A minibinder against a HEPN domain-containing protein

A tryptophan stood on one helix of the target, a HEPN domain-containing protein, beside an aspartate and near a phenylalanine and several tyrosines. This largely helical, aromatic surface was the site for a 64-residue minibinder. All structures were models, and whether a mutation strengthened, weakened or preserved binding was decided by computation, not measurement.

Target sequence: MRLLKVSQISKKVKWCLNKAKRELEETGIHRGLVEGEPDISLAEKHITKAEHNLNAAFYFERGGYGDWSMSAFFYCLYHCLLAISKKFGYESRNQECTLALIELLKEEGKINIDSKFIDTLKITKSKETDHSVIRMREDFQYGVELDFEKKDEFNELVELCRELINTTKEIIHS

Starting binder: MDKRLLDRLEVMAQAIRNADSPEERQRLISRAMRFINRNFGDDPKAFERAVDLLLRRVEEAREQ

The starting binder lay against the site mainly through its second and third helices. Each mutant was built on the best design so far, called the template, and compared with it. All mutations were in the binder.

The first mutant was p.Pro44Phe/p.Val51Met, in helix 3, where Pro44 had rested on target His52 and Val51 on target Phe60. The pair was predicted to underperform the template and was dropped. No reliable bound arrangement emerged, so there were no contacts to explain the result or implicate either mutation.

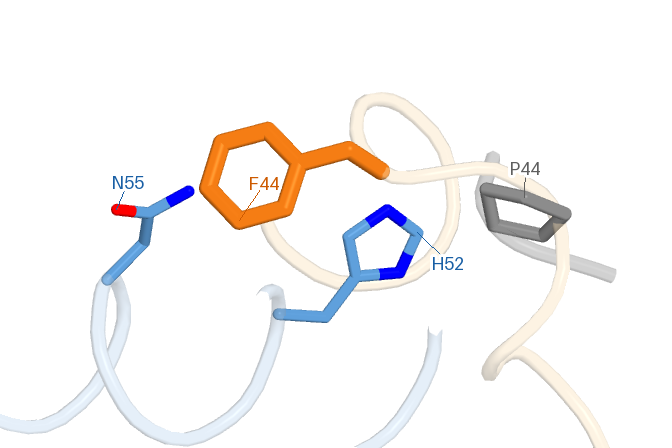
Close-up of p.Pro44Phe near target His52 and Asn55, with the old side chain gray, the new one orange and target residues blue. Only one of the repeated predictions is pictured each time, with dashes for its possible hydrogen bonds; the text goes by what most predictions agree on, which may be fewer bonds.

In p.Arg38Met/p.Leu54Met, Arg38 of helix 2 had lacked a steady partner, while Leu54 of helix 3 had leaned on target Trp68. These mutations were expected to raise affinity, and the mutant became the template. Met38 made no lasting contact and Met54 stayed on Trp68, while binder Ile29 gained target Asp67 and binder Ala32 gained Trp68. Helix 2 may have settled more closely, though neither mutation could be credited alone.

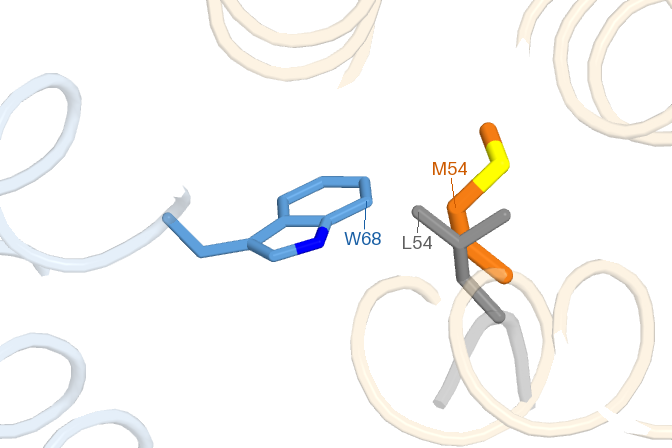
Close-up of p.Leu54Met with target Trp68.

Next came p.Phe47Met/p.Leu55His, in helix 3. Phe47 had lain against target His52 and Asn53, and Leu55 among target Tyr59, Phe60, Tyr65 and Trp68. The computed verdict was an impaired binder, and it was set aside. The model could not place it with confidence. Losing the phenyl ring, or putting polar histidine into an aromatic cluster, might have been responsible.

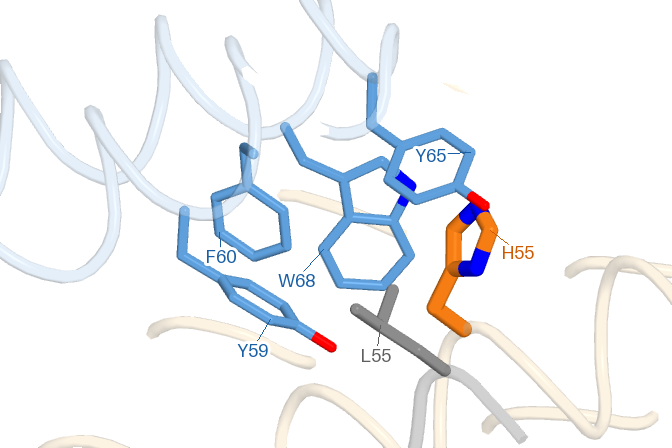
Close-up of p.Leu55His with target Tyr59, Phe60, Tyr65 and Trp68.

The mutations p.Gln26Leu/p.Ser30Asp fell in helix 2, where Gln26 had only grazed target Asp67 and Met136, and Ser30 target Ser71 and Tyr75. As a result of the pair, predicted affinity rose sharply, and both were carried forward. Leu26 packed against Asp67, and Asp30 hydrogen-bonded to Ser71 and Tyr75 while resting on the latter. Binder Val58 gained contact with target Trp68 as Ala32 lost it. A carboxylate accepts hydrogen bonds well from hydroxyls, which plausibly helped alongside the leucine's packing.

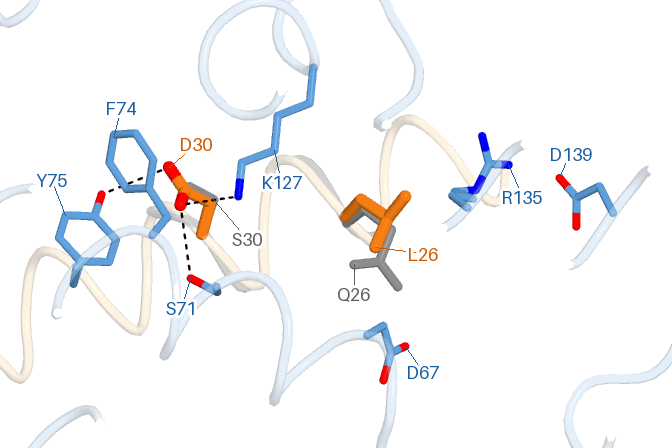
Close-up of p.Gln26Leu/p.Ser30Asp, with target residues including Asp67, Ser71 and Tyr75.

In p.Ile16Val/p.Leu53Glu, Ile16 of helix 1 had touched target Trp68, and Leu53 of helix 3 had made no stable target contact. This set was predicted to outperform the template and replaced it. The shorter Val16 hardly reached Trp68, Glu53 found no partner, and binder Ala32 returned to the ring. These small shifts did not clearly explain the gain.

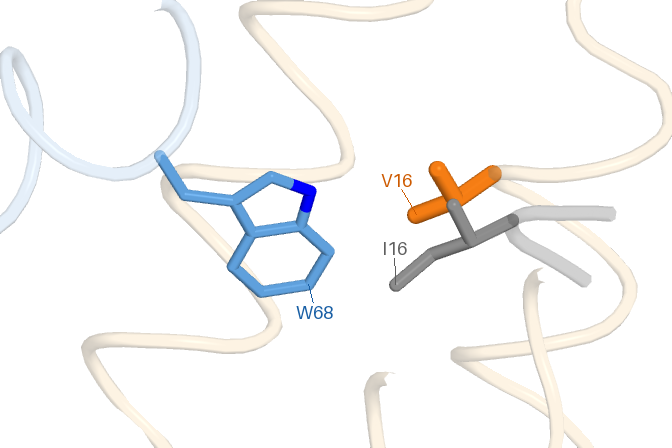
Close-up of p.Ile16Val with target Trp68.

The mutant p.Glu23Arg/p.Gly41Gln altered Glu23 of helix 2, which had brushed target Asp130 and His131, and the loop residue Gly41, whose backbone had hydrogen-bonded to target His52. It was expected to bind less tightly and was not kept. Arg23 only skimmed target Ile134 and Glu138, and Gln41 lay against target Lys49 without the backbone bond. Glycine permits turns that other residues resist, so the loop may have changed shape.

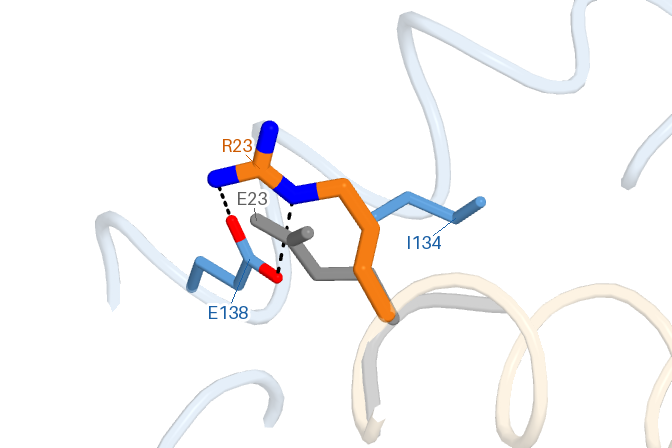
Close-up of p.Glu23Arg with target Ile134 and Glu138, the old binder superimposed on the new pose.

Before p.Arg25Glu/p.Val51Ile, Arg25 of helix 2 had formed a salt bridge with target Asp67, and Val51 had sat on target Tyr59 and Phe60. The prediction was a poorer binder, leaving the template unchanged. Ile51 kept the same partners and binder Val16 gained target Trp68, but Glu25 put a negative charge beside Asp67. Exchanging attraction for repulsion was the likelier cause.

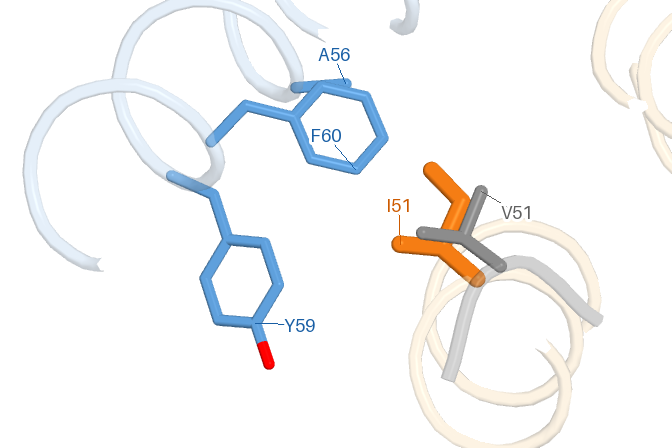
Close-up of p.Val51Ile with target Ala56, Tyr59 and Phe60.

In helix 2, p.Leu26Met/p.Ala32Glu replaced a leucine lying on target Asp67 and an alanine lying on target Trp68. With these mutations, modelled affinity decreased, and they were discarded. Met26 additionally reached target Ser71, Ile134 and Arg137, and Glu32 stayed on Trp68, but binder Asp30 lost both its bond to target Tyr75 and its packing there. That loss, or a charge pressed against the indole, may have outweighed the methionine's wider reach.

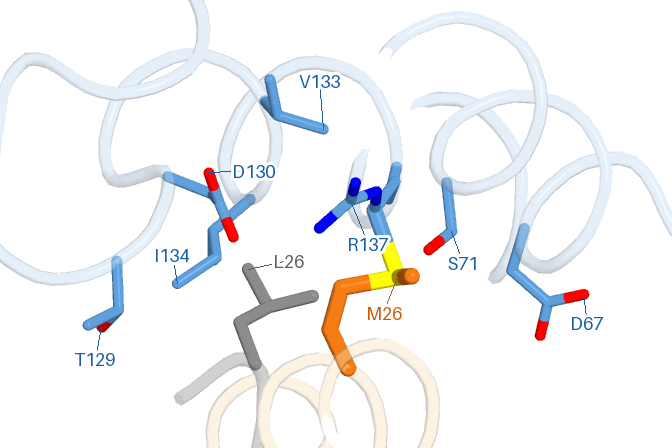
Close-up of p.Leu26Met, with target residues including Asp67, Ser71, Ile134 and Arg137.

The pair p.Ala32Ser/p.Met33Phe changed neighbors in helix 2. Ala32 had touched target Trp68, and Met33 had nestled among target Phe60, Trp68, Ser71, Ala72 and Tyr75. The mutant was predicted to fall far below the template and was dropped. Both new residues kept those partners, and Phe33 added target Asn53, but the backbone bond from binder Gly41 to target His52 disappeared. A rigid ring may have fitted less well than flexible methionine, though the polar serine could also have contributed.

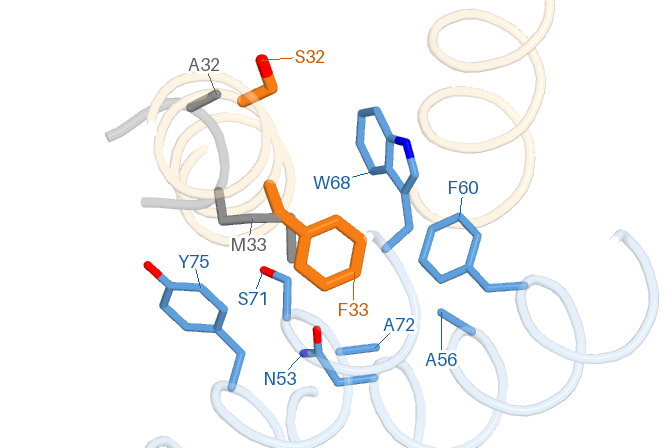
Close-up of p.Ala32Ser/p.Met33Phe, with target residues including Phe60, Trp68, Ala72 and Tyr75.

In p.Leu26Arg/p.Val58Asn, Leu26 had packed against target Asp67, and Val58 of helix 3 against target Trp68. The mutations were expected to lower affinity greatly and were not retained. Arg26 moved to target Glu128, and Asn58 to target Tyr65. Binder Val16 gained Trp68, but Leu55 left it, and Asp30 no longer packed on target Tyr75. Making both positions polar probably loosened the cover around the tryptophan.

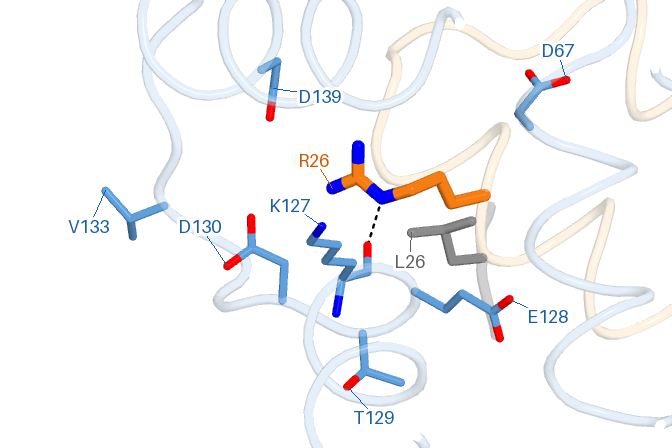
Close-up of p.Leu26Arg, with target residues including Asp67 and Glu128.

The mutant p.Met33Tyr/p.Asn37Ser/p.Asp43Glu replaced Met33 in its aromatic pocket, Asn37 of helix 2, which had hydrogen-bonded to target Asn53 and His79 and touched Tyr75, and the loop residue Asp43, which had grazed target His52. The computed verdict was a severely impaired binder, and the template stood. Tyr33 bonded to Asn53 but lost target Trp68, Ser37 scarcely reached Asn53, and Glu43 had no steady partner. Binder Phe47 gained target Ala56, while Asp30 lost its Tyr75 packing and Gly41 its His52 bond. Serine was probably too short to replace the amide, and a ring at position 33 may again have fitted badly.

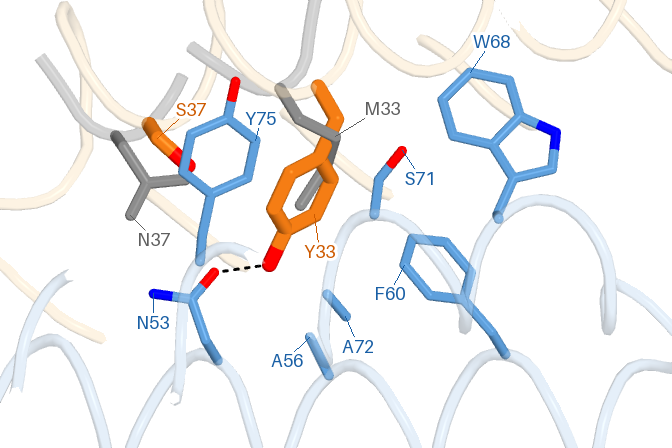
Close-up of p.Met33Tyr/p.Asn37Ser, with target residues including Asn53, Phe60, Trp68 and Tyr75.

In p.Glu23Ala/p.Asp30Thr, Glu23 had been barely within reach of target Asp130 and His131, whereas Asp30 had bonded to target Ser71 and Tyr75. Following these mutations, predicted affinity fell steeply, and neither was kept. Ala23 made no steady contact, and Thr30 touched Tyr75 but formed neither hydrogen bond. The lost bonds were a plausible cause, although the alanine's effect was not separated.

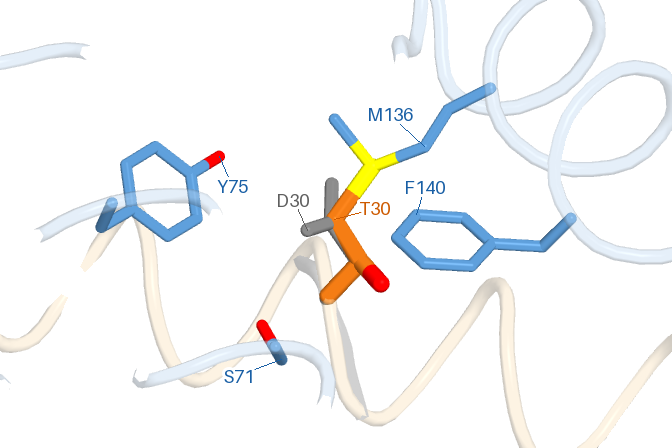
Close-up of p.Asp30Thr with target Ser71, Tyr75, Met136 and Phe140, the old binder superimposed on the new pose.

The set p.Asp30Asn/p.Val51Met revisited the same aspartate, together with the valine on target Tyr59 and Phe60. It was predicted to roughly match the template, which stayed in place. Asn30 kept the Ser71 bond but lost Tyr75, and binder Leu26 left target Asp67. Met51 kept the valine's partners and, like binder Phe47, gained target Ala56. Either the similarly shaped amide was an adequate substitute, or better packing in helix 3 offset a loss.

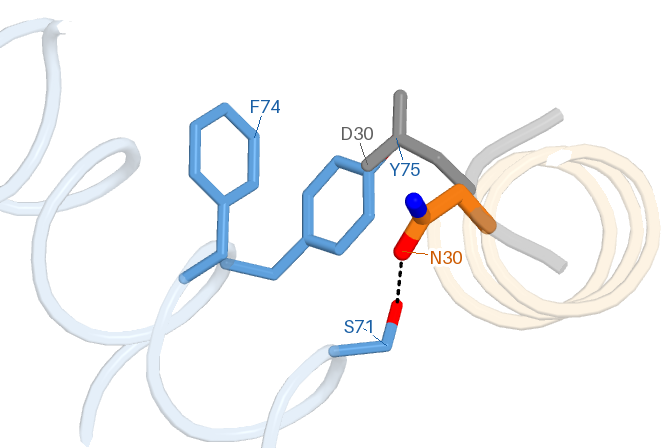
Close-up of p.Asp30Asn with target Ser71, Phe74 and Tyr75.

The mutant p.Pro44Phe/p.Val51Met/p.Met54Ala lay wholly in helix 3, where Pro44 had touched target His52, Val51 target Tyr59 and Phe60, and Met54 target Trp68. It was expected to bind more tightly and became the template. Phe44 spread over target His52, Asn55 and Ala56, and Met51 extended to Trp68 as Ala54 withdrew. Binder Val16 gained Trp68, Leu26 switched from target Asp67 to Glu128, and Met33 left target Ser71. Binder Asn37 exchanged its Tyr75 packing for a backbone bond to target Lys49. The first mutant's pair thus fared differently here, perhaps because alanine made room for Met51, although the template had also changed in between.

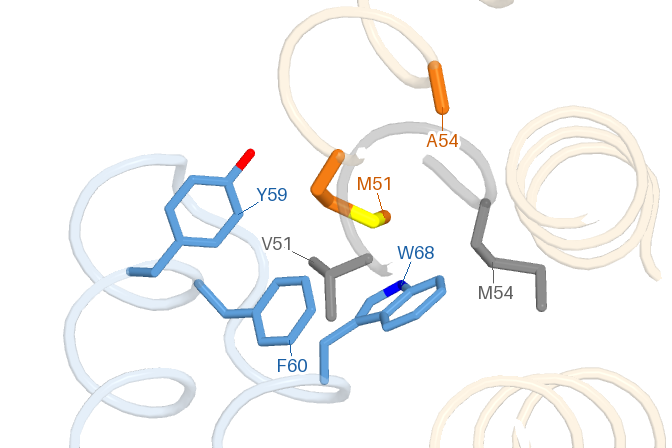
Close-up of p.Val51Met/p.Met54Ala with target Tyr59, Phe60 and Trp68.

Before p.Arg25Tyr/p.Ile29Met/p.Leu55Ile, Arg25 had paired with target Asp67, Ile29 of helix 2 had lain across Asp67 and Trp68, and Leu55 had touched target Tyr65. The prediction was a much weaker binder, and it was set aside. Tyr25 hydrogen-bonded to Asp67 and touched target Val133, Met29 added target Ser71, and Ile55 stayed on Tyr65. Binder Ala19 gained a backbone bond to target Arg137, and Met33 traded target Phe60 for Ser71. Meanwhile, binder Asn37 lost its bond to target His79 and Met51 lost Trp68. The additions apparently could not replace the salt bridge and central contacts.

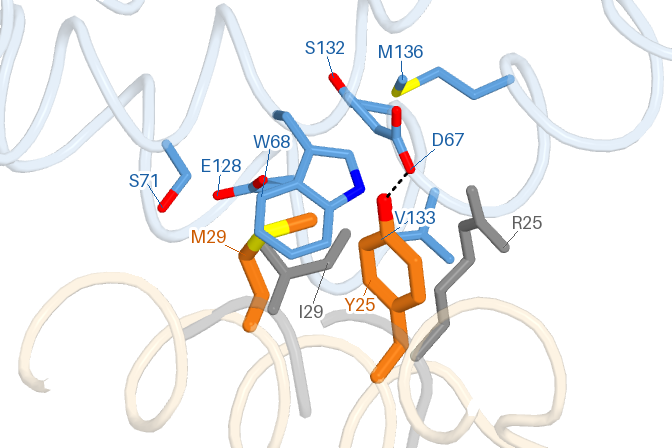
Close-up of p.Arg25Tyr/p.Ile29Met, with target residues including Asp67, Trp68, Ser71 and Val133.

In p.Ile29Val/p.Phe40Glu, Ile29 had covered target Asp67 and Trp68, and the backbone of Phe40, at the end of helix 2, had bonded to target His52. As a result of the pair, computed affinity dropped substantially, and it was discarded. Val29 kept its partners, but Glu40 lost the bond and binder Asp30 came away from target Tyr75. Binder Leu26 returned from Glu128 to Asp67, while Met33 regained Ser71 and Asn37 regained Tyr75. Helix 2 seemed to have shifted, perhaps because Phe40 had supported the binder's own fold.

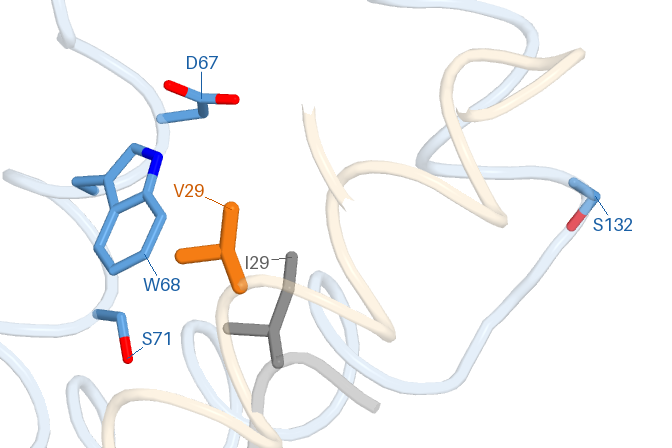
Close-up of p.Ile29Val with target Asp67, Trp68, Ser71 and Ser132.

The best design was therefore the template established by p.Pro44Phe/p.Val51Met/p.Met54Ala. It had a confidently modelled interface and was predicted to bind far better than the start, from which it differed by p.Ile16Val/p.Gln26Leu/p.Ser30Asp/p.Arg38Met/p.Pro44Phe/p.Val51Met/p.Leu53Glu/p.Leu54Ala.

Final binder: MDKRLLDRLEVMAQAVRNADSPEERLRLIDRAMRFINMNFGDDFKAFERAMDEALRRVEEAREQ

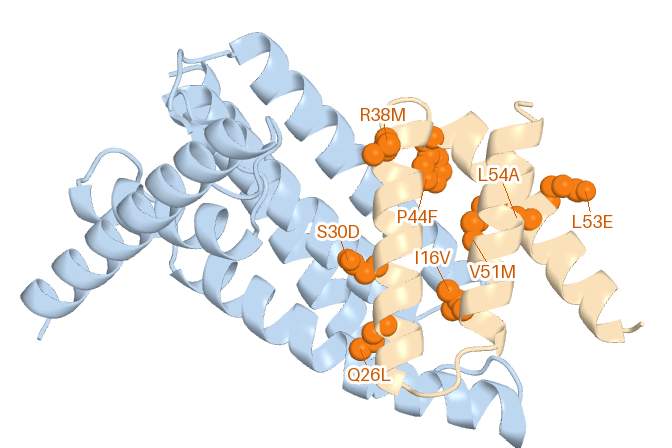
The whole final complex, with the target pale blue, the binder pale orange and side chains differing from the start as orange spheres.

The predictions favored nonpolar cover for target Trp68, supplied by binder Val16, Ile29, Ala32, Met33 and Met51, with flexible Met33 also reaching target Phe60, Ala72 and Tyr75. Along helix 3, they favored phenylalanines at 44 and 47 against target His52 and Ala56, leucine at 55 on target Tyr65, and methionine at 51 together with a small residue at 54.

Around this core, the favored binder had a positive charge at 25 for target Asp67, leucine at 26, a hydrogen-bond acceptor such as aspartate at 30 for the nearby target hydroxyls, and asparagine at 37 for target Asn53 and His79. It kept Phe40 and Gly41 near target His52, and its Glu48 formed a salt bridge with target Arg62.

Mutants were disfavored when they lost the positive charge at 25, carried a ring at 33 or threonine at 30, made positions 32, 55 or 58 polar, or replaced Phe40 or Gly41. Because mutations always came in groups, these preferences remained inferences. Reaching more target residues did not by itself improve predicted binding when established contacts were lost along the way.